Target, a bacterial Knr4/Smi1-like domain-containing protein: MDEFWTNSKYFTGPPLRDGMVQEAEALLGYKLPASYIALLQSRNGGTPIRDCFPTTTPTLWAKDHIALSGIRGVGGEWGIDSASLGSIPMIQEWGYPNIGIVIGECPSAGHDAVMLDYSLCGASGEPRVVHVETECSPLQVTFLASNFQSFINGLVSSDVYAAEV

Starting design, a 63-residue minibinder: MKKERIVKRFLKFQRAYAEFFSRHSGKTPEEEYERLKEILDDFLEVFKENEDEALRKFNKDLR

The site mixes aromatic residues (Y10, F11, W61, W78, W94) with acidic ones (D51, E77, E105) and includes a loop running from C106 to H111. The binder lays helix 1 across this surface, while helix 3 and the tail meet that loop and the target's L60 and W61.

Every structure and outcome here is computed, with nothing measured in a lab. Each variant applies a few swaps to the parent, the best binder so far, and is compared with it.

## Variant 1

What does R9A/F21Y do?

Prediction: Computed binding drops sharply. The parent's R9 forms a salt bridge with target E105 and lies against M90 and W94, while binder F21 touches target W61 and P107. Alanine removes that reach and charge, and tyrosine adds a hydroxyl. The variant has no reliable placement, so either could be responsible.

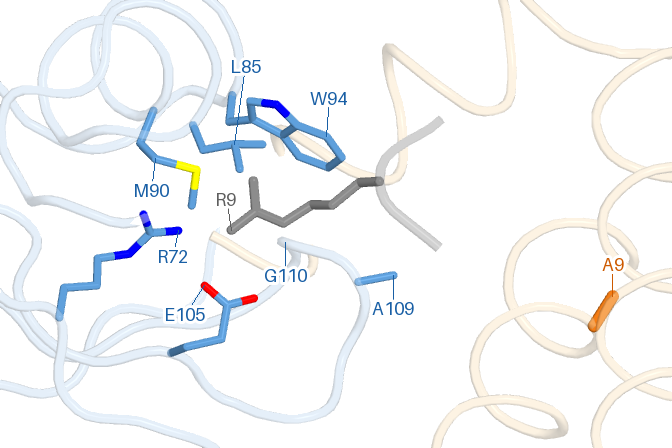
R9A overlaid on the parent's pose near target M90, W94 and E105, with the old side chain gray, the new one orange and target residues blue. These views use one predicted model apiece and draw its polar contacts as dashes; the text goes by what most predictions agree on, which may be fewer bonds.

## Variant 2

How does R15Y/E19D/H24S/R63K fare?

Prediction: It is expected to hurt badly. Binder E19 and H24 originally hydrogen-bond to target S8 and D51, and shorter replacements may fall out of reach. The original arginines also touch the target, at Y10, L60 and W61. No clear complex emerges to separate these effects.

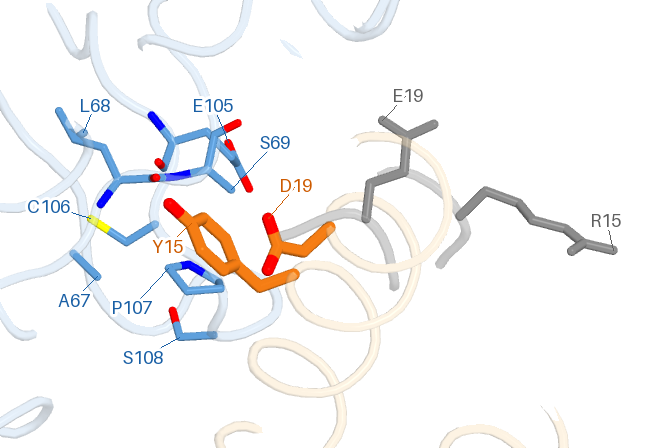
R15Y/E19D overlaid on the parent's pose, with target S69, E105 and P107.

## Variant 3

What about R5E/K12R/R23H?

Prediction: The set is predicted to be very damaging. Binder K12 and R23 start out paired with target E77 and D51. Arginine preserves the charge at 12, but a mostly neutral histidine probably forfeits the salt bridge at 23. R5E reverses a charge beside target W94. The new contacts are uncertain.

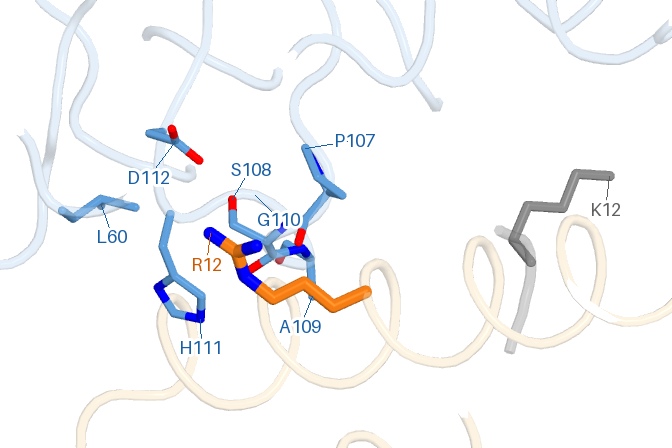
K12R superimposed on the parent's pose, with target L60, P107 and H111.

## Variant 4

Does R5W/E19D/F21M help or hurt?

Prediction: Computed binding falls steeply. These swaps put a bulky ring by target W94, shorten the partner of target S8 and remove the ring against target W61 and P107. Any of them might disturb the fit, and the binder finds no convincing position.

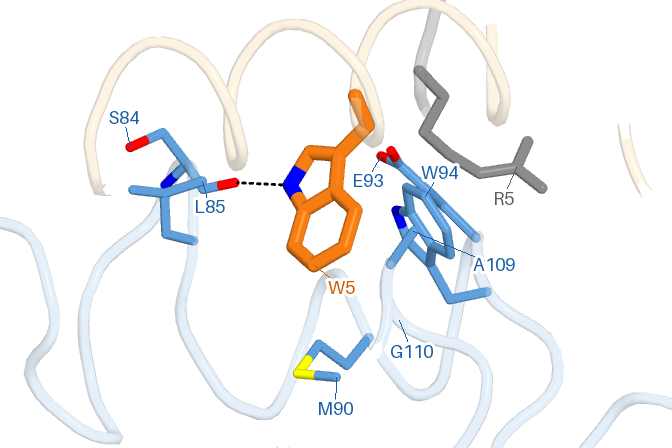
R5W with target M90, E93 and W94.

## Variant 5

What follows from R5Q/R9L/E19Y/F21L?

Prediction: A large loss of binding is expected. Leucine at 9 cannot reproduce the salt bridge to target E105, and tyrosine at 19 may fit poorly where glutamate bonded to target S8. Both explanations are inferred from the parent, since the variant's pose is unresolved.

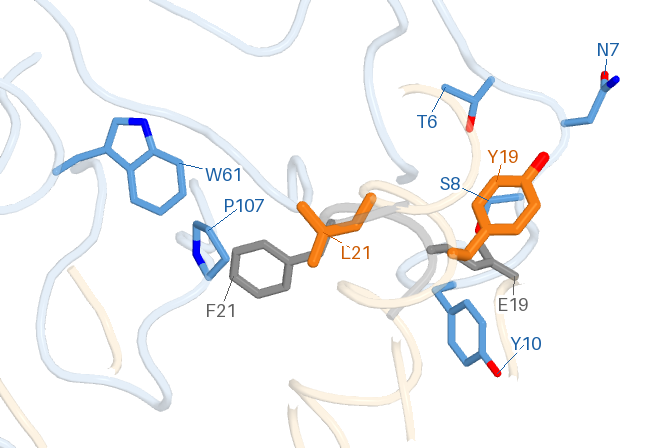
E19Y/F21L laid onto the parent's pose, with target S8, Y10, W61 and P107.

## Variant 6

How does the binder take K37M/N59P/L62F?

Prediction: These swaps are expected to hurt severely. Binder N59 hydrogen-bonds to target H111, binder L62 rests on target S108, and binder K37 has no lasting contact. Proline lacks asparagine's amide and tends to break helices, making it a plausible culprit, though there is no dependable pose to check.

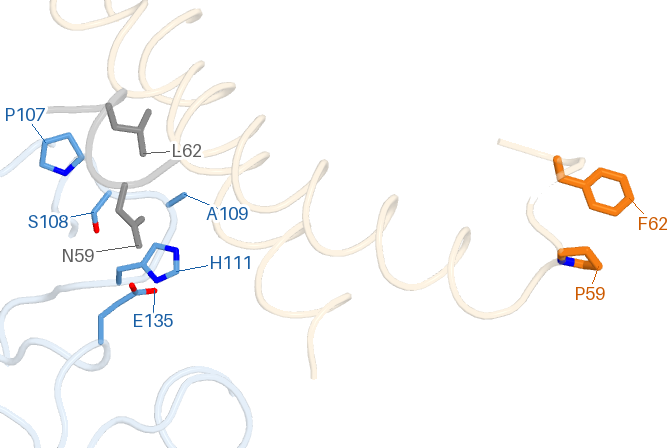
N59P/L62F overlaid on the parent's pose, with target S108 and H111.

## Variant 7

What is the effect of R5H/H24Y?

Prediction: Computed binding goes far down. Histidine offers less reach toward target W94, while the larger tyrosine may be unable to copy binder H24's hydrogen bond to target D51. Where the new rings settle is unclear.

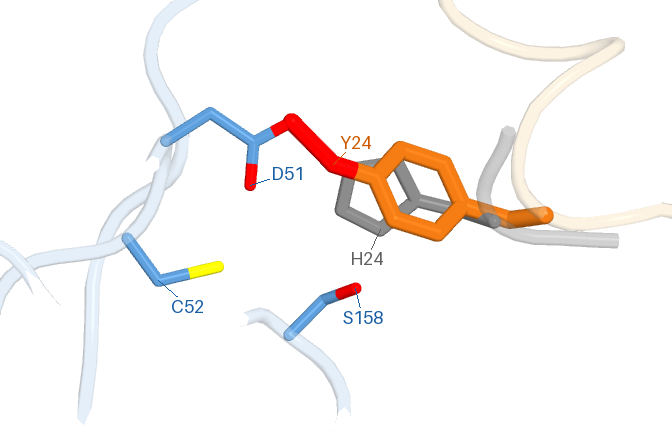
H24Y with target D51, C52 and S158.

## Variant 8

Where does R5Y/R9N/R15K/Y17F lead?

Prediction: It is predicted to be highly damaging. In the parent, R9 and Y17 both engage target E105, and Y17 also bonds to the backbone of target A109. Removing the charge and the hydroxyl could leave that acid short of partners, although no trustworthy pose confirms this.

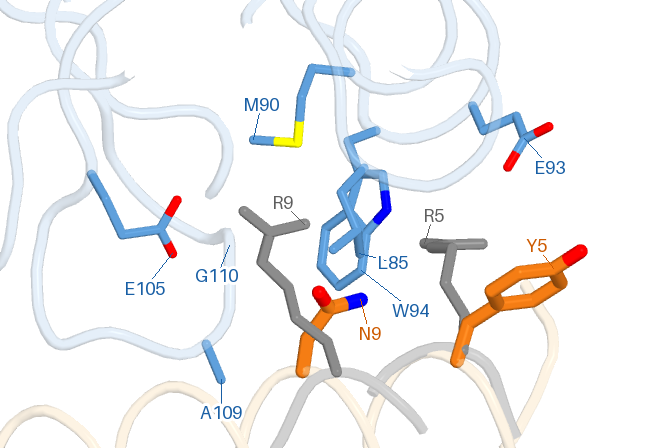
R9N/R5Y superimposed on the parent's pose, with target W94, E105 and A109.

## Variant 9

What happens with R9E/R23L?

Prediction: Computed binding plunges. Both original arginines form salt bridges, to target E105 and D51 respectively. Glutamate would probably repel the first acid and leucine cannot pair with the second, which may explain why no settled complex appears.

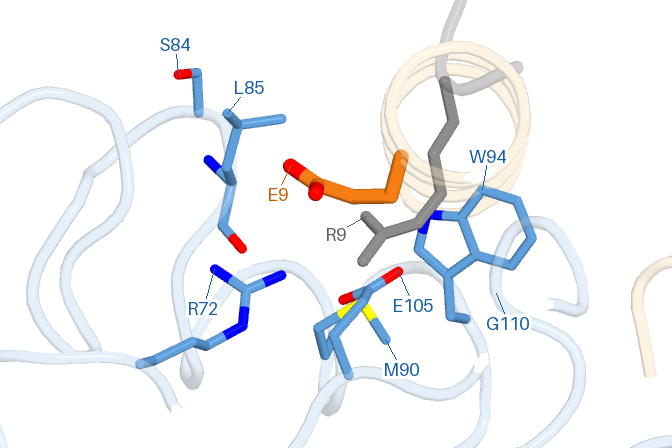
R9E laid onto the parent's pose, with target R72, W94 and E105.

## Variant 10

How does K8E/F13N compare?

Prediction: The pair is expected to hurt. Binder F13 sits among target F11, W78, L85 and E105, whereas binder K8 has no consistent partner. Polar asparagine may suit that largely greasy patch poorly, but the pose is uncertain and the charge reversal could also matter.

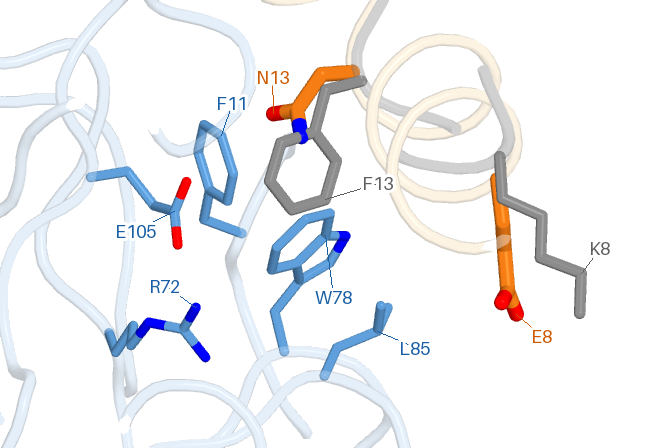
F13N/K8E with target F11, W78 and L85.

## Variant 11

And F13K/Y17W?

Prediction: Computed binding goes down. Lysine brings a charge to the same greasy patch, and tryptophan replaces the hydroxyl-bearing ring that bonds to target E105 and A109. Either could be costly, and the variant cannot be placed with confidence.

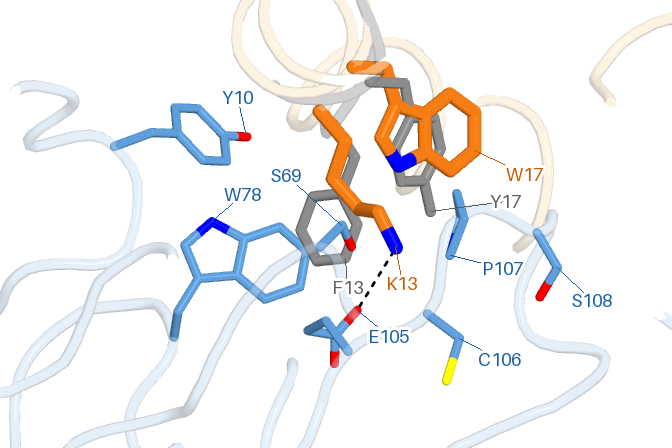
Y17W/F13K with target W78, E105 and P107.

## Variant 12

What comes of I6M/Y17K/R23Q?

Prediction: Heavy damage to binding is predicted. Lysine gives up the ring lying on target P107 and A109, glutamine removes the charge facing target D51, and methionine changes the shape against target W94 and H111. Without a firm pose, the blame stays shared.

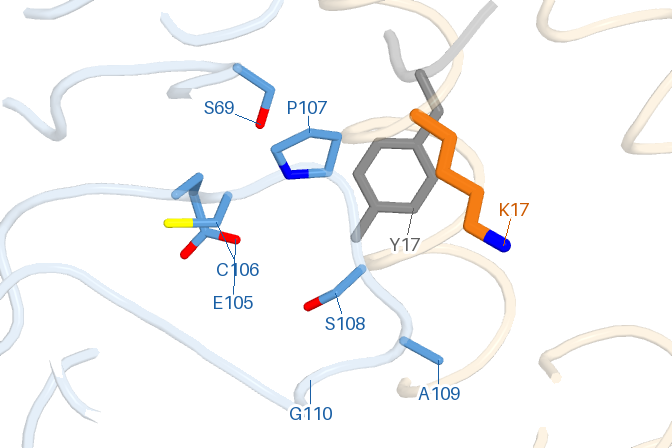
Y17K with target E105, P107 and A109.

## Variant 13

Which way does R15E/H24R move things?

Prediction: Computed binding declines steeply. The parent's R15 leans on target Y10, and its H24 bonds to target D51. Arginine beside an acid looks reasonable, so the old contacts do not explain this result, and the new ones are undetermined.

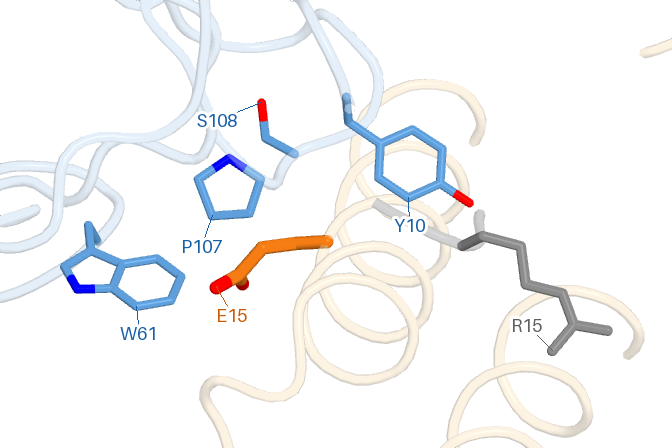
R15E overlaid on the parent's pose, with target Y10, W61 and P107.

## Variant 14

What does R9H/F13A/L55I do?

Prediction: It is expected to help greatly, and it replaces the starting design as parent. H9 trades arginine's salt bridge for a hydrogen bond to target E105, keeps the packing on M90, W94, A109 and G110, and adds W78. It also removes a positive charge from beside target R72, which may relieve repulsion.

Binder A13 retains only target W78, perhaps leaving room for the histidine ring. Binder I55 reaches target H111 and E135, where leucine had no stable contact. The unchanged binder Y17 gains contact with target S69 and a bond to the C106 backbone. No single swap can claim the improvement.

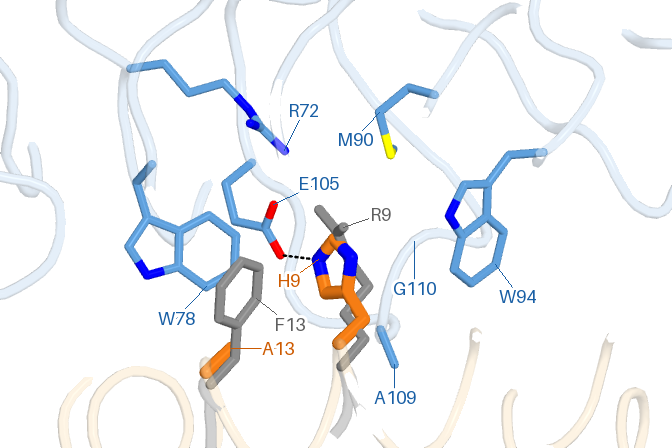
R9H/F13A with target R72, W78, W94 and E105.

## Variant 15

How does I6T/H24R fare?

Prediction: Computed binding goes up, and both swaps carry forward. Threonine gives up isoleucine's contact with target W94 but adds a hydrogen bond to target H111. Arginine turns the hydrogen bond with target D51 into a salt bridge, while losing contact with S158. Binder R5 also stops packing against target E93. The polar gains plausibly outweigh the lost packing.

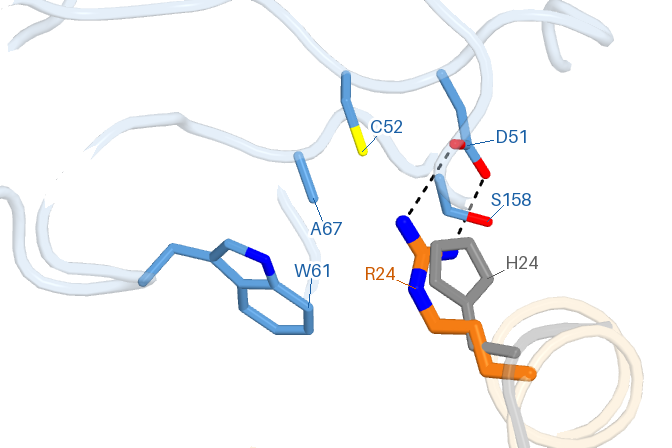
H24R with target D51, W61 and S158.

## Variant 16

Does R5V/N59T help or hurt?

Prediction: The pair is predicted to be damaging. Valine still touches target W94, and threonine still touches target L60 and H111, but the original hydrogen bonds to the E93 backbone and H111 disappear. Binder T6 also loses its packing on target H111. A new bond from binder K8 to the backbone of target S84 apparently fails to compensate.

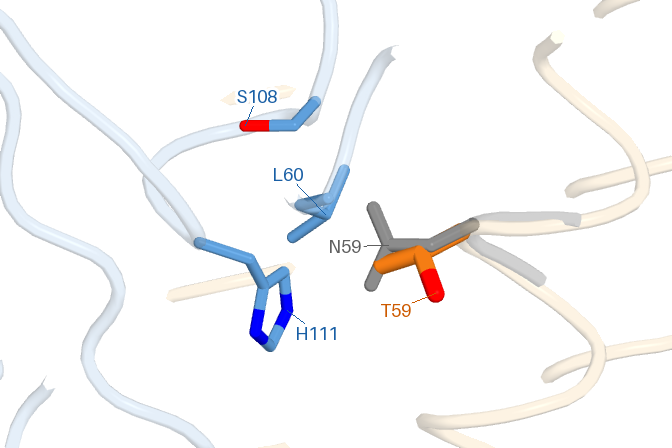
N59T with target L60, S108 and H111.

## Variant 17

What about R15E/K60S?

Prediction: It is predicted to be tolerated, with essentially no change, so the parent stays. E15 keeps arginine's packing on target Y10 and adds a hydrogen bond, while binder position 60 has no persistent contact either way. The added bond may merely replace one with water.

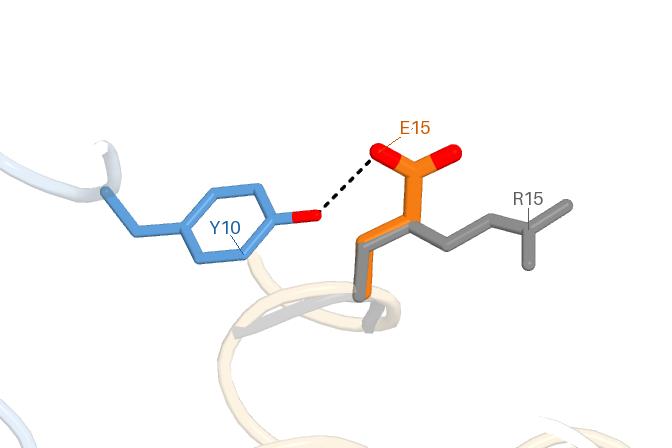
R15E with target Y10.

## Variant 18

What happens with R15I/F20I/F21M/R63F?

Prediction: It is expected to hurt a great deal. Binder F20 spreads over target W61, A67, L68, S69 and P107, with binder F21 alongside, and nonaromatic replacements may cover this surface poorly. R63F may also cost the bond to target L60's backbone. No credible pose distinguishes these possibilities.

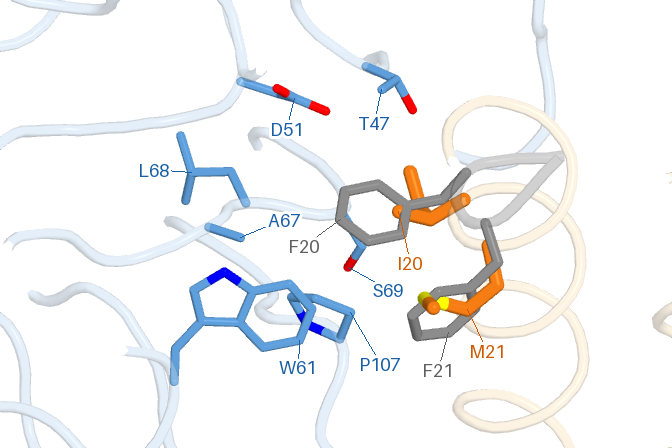
F20I/F21M with target W61, A67, S69 and P107.

## Variant 19

Where does R15E/F58L/N59L/K60S lead?

Prediction: Computed binding rises, and the swaps are kept. L59 gives up the hydrogen bond to target H111 and the contact with L60, settling against S108 and H111. Binder L58 only grazes target A109 and H111, where phenylalanine packed, and binder F21 loses target W61. Binder E15 again bonds to target Y10.

Since R15E/K60S alone changes little, the gain probably comes from F58L/N59L. Helix 3 may sit more comfortably, though the contacts offer no clear explanation.

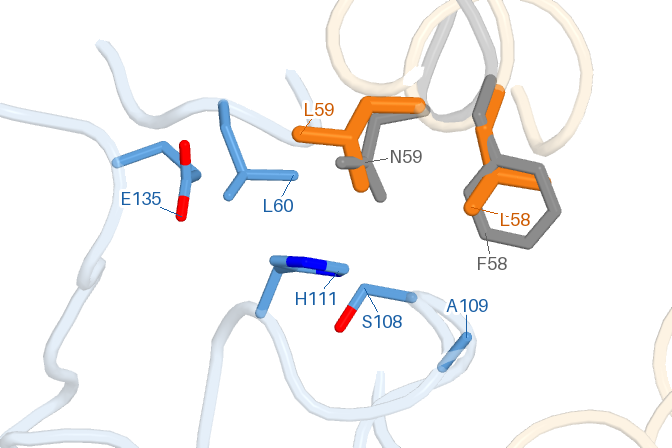
N59L/F58L with target S108, A109 and H111.

## What this target wants

Variant 19 is the best design overall, with predicted binding far above the start and a confidently modelled interface. It carries I6T/R9H/F13A/R15E/H24R/L55I/F58L/N59L/K60S.

Final sequence: MKKERTVKHFLKAQEAYAEFFSRRSGKTPEEEYERLKEILDDFLEVFKENEDEAIRKLLSDLR

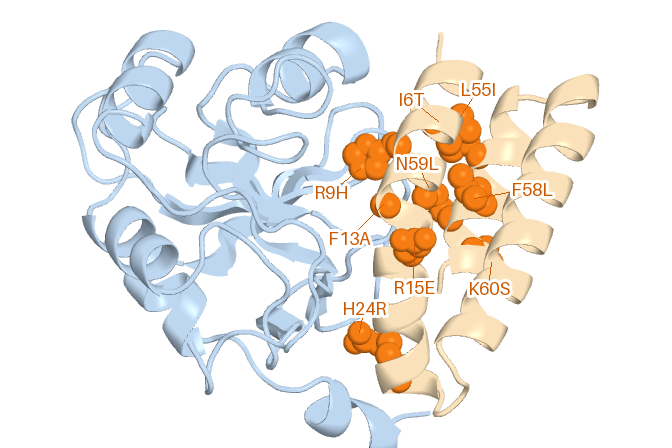
The final complex, with the target pale blue, the binder pale orange and side chains changed from the start as orange spheres.

The predictions favor an interface carried by helix 1, centered on rings that can both pack and hydrogen-bond. Binder H9 and Y17 share target E105, with a small A13 between them on the helix, and Y17 also bonds to the backbone of the target's loop. Binder F20 and F21 supply aromatic cover around target P107.

Around this center, the favored design matches charges: binder K12 meets target E77, binder R23 and R24 meet target D51, and binder K2 meets target E135. Binder E19 provides a long polar partner for target S8. Target H111 is best served by a small polar residue at binder position 6 and aliphatic ones at 55 and 59.

The predictions argue against losing the rings at 17 and 20, removing the positive charge at 23, placing asparagine or lysine at 13, or putting proline in helix 3, though each warning comes from combined swaps. They also favor judging a swap in context: R15E/H24R is predicted to be very damaging in the starting design, yet both swaps belong to the best one.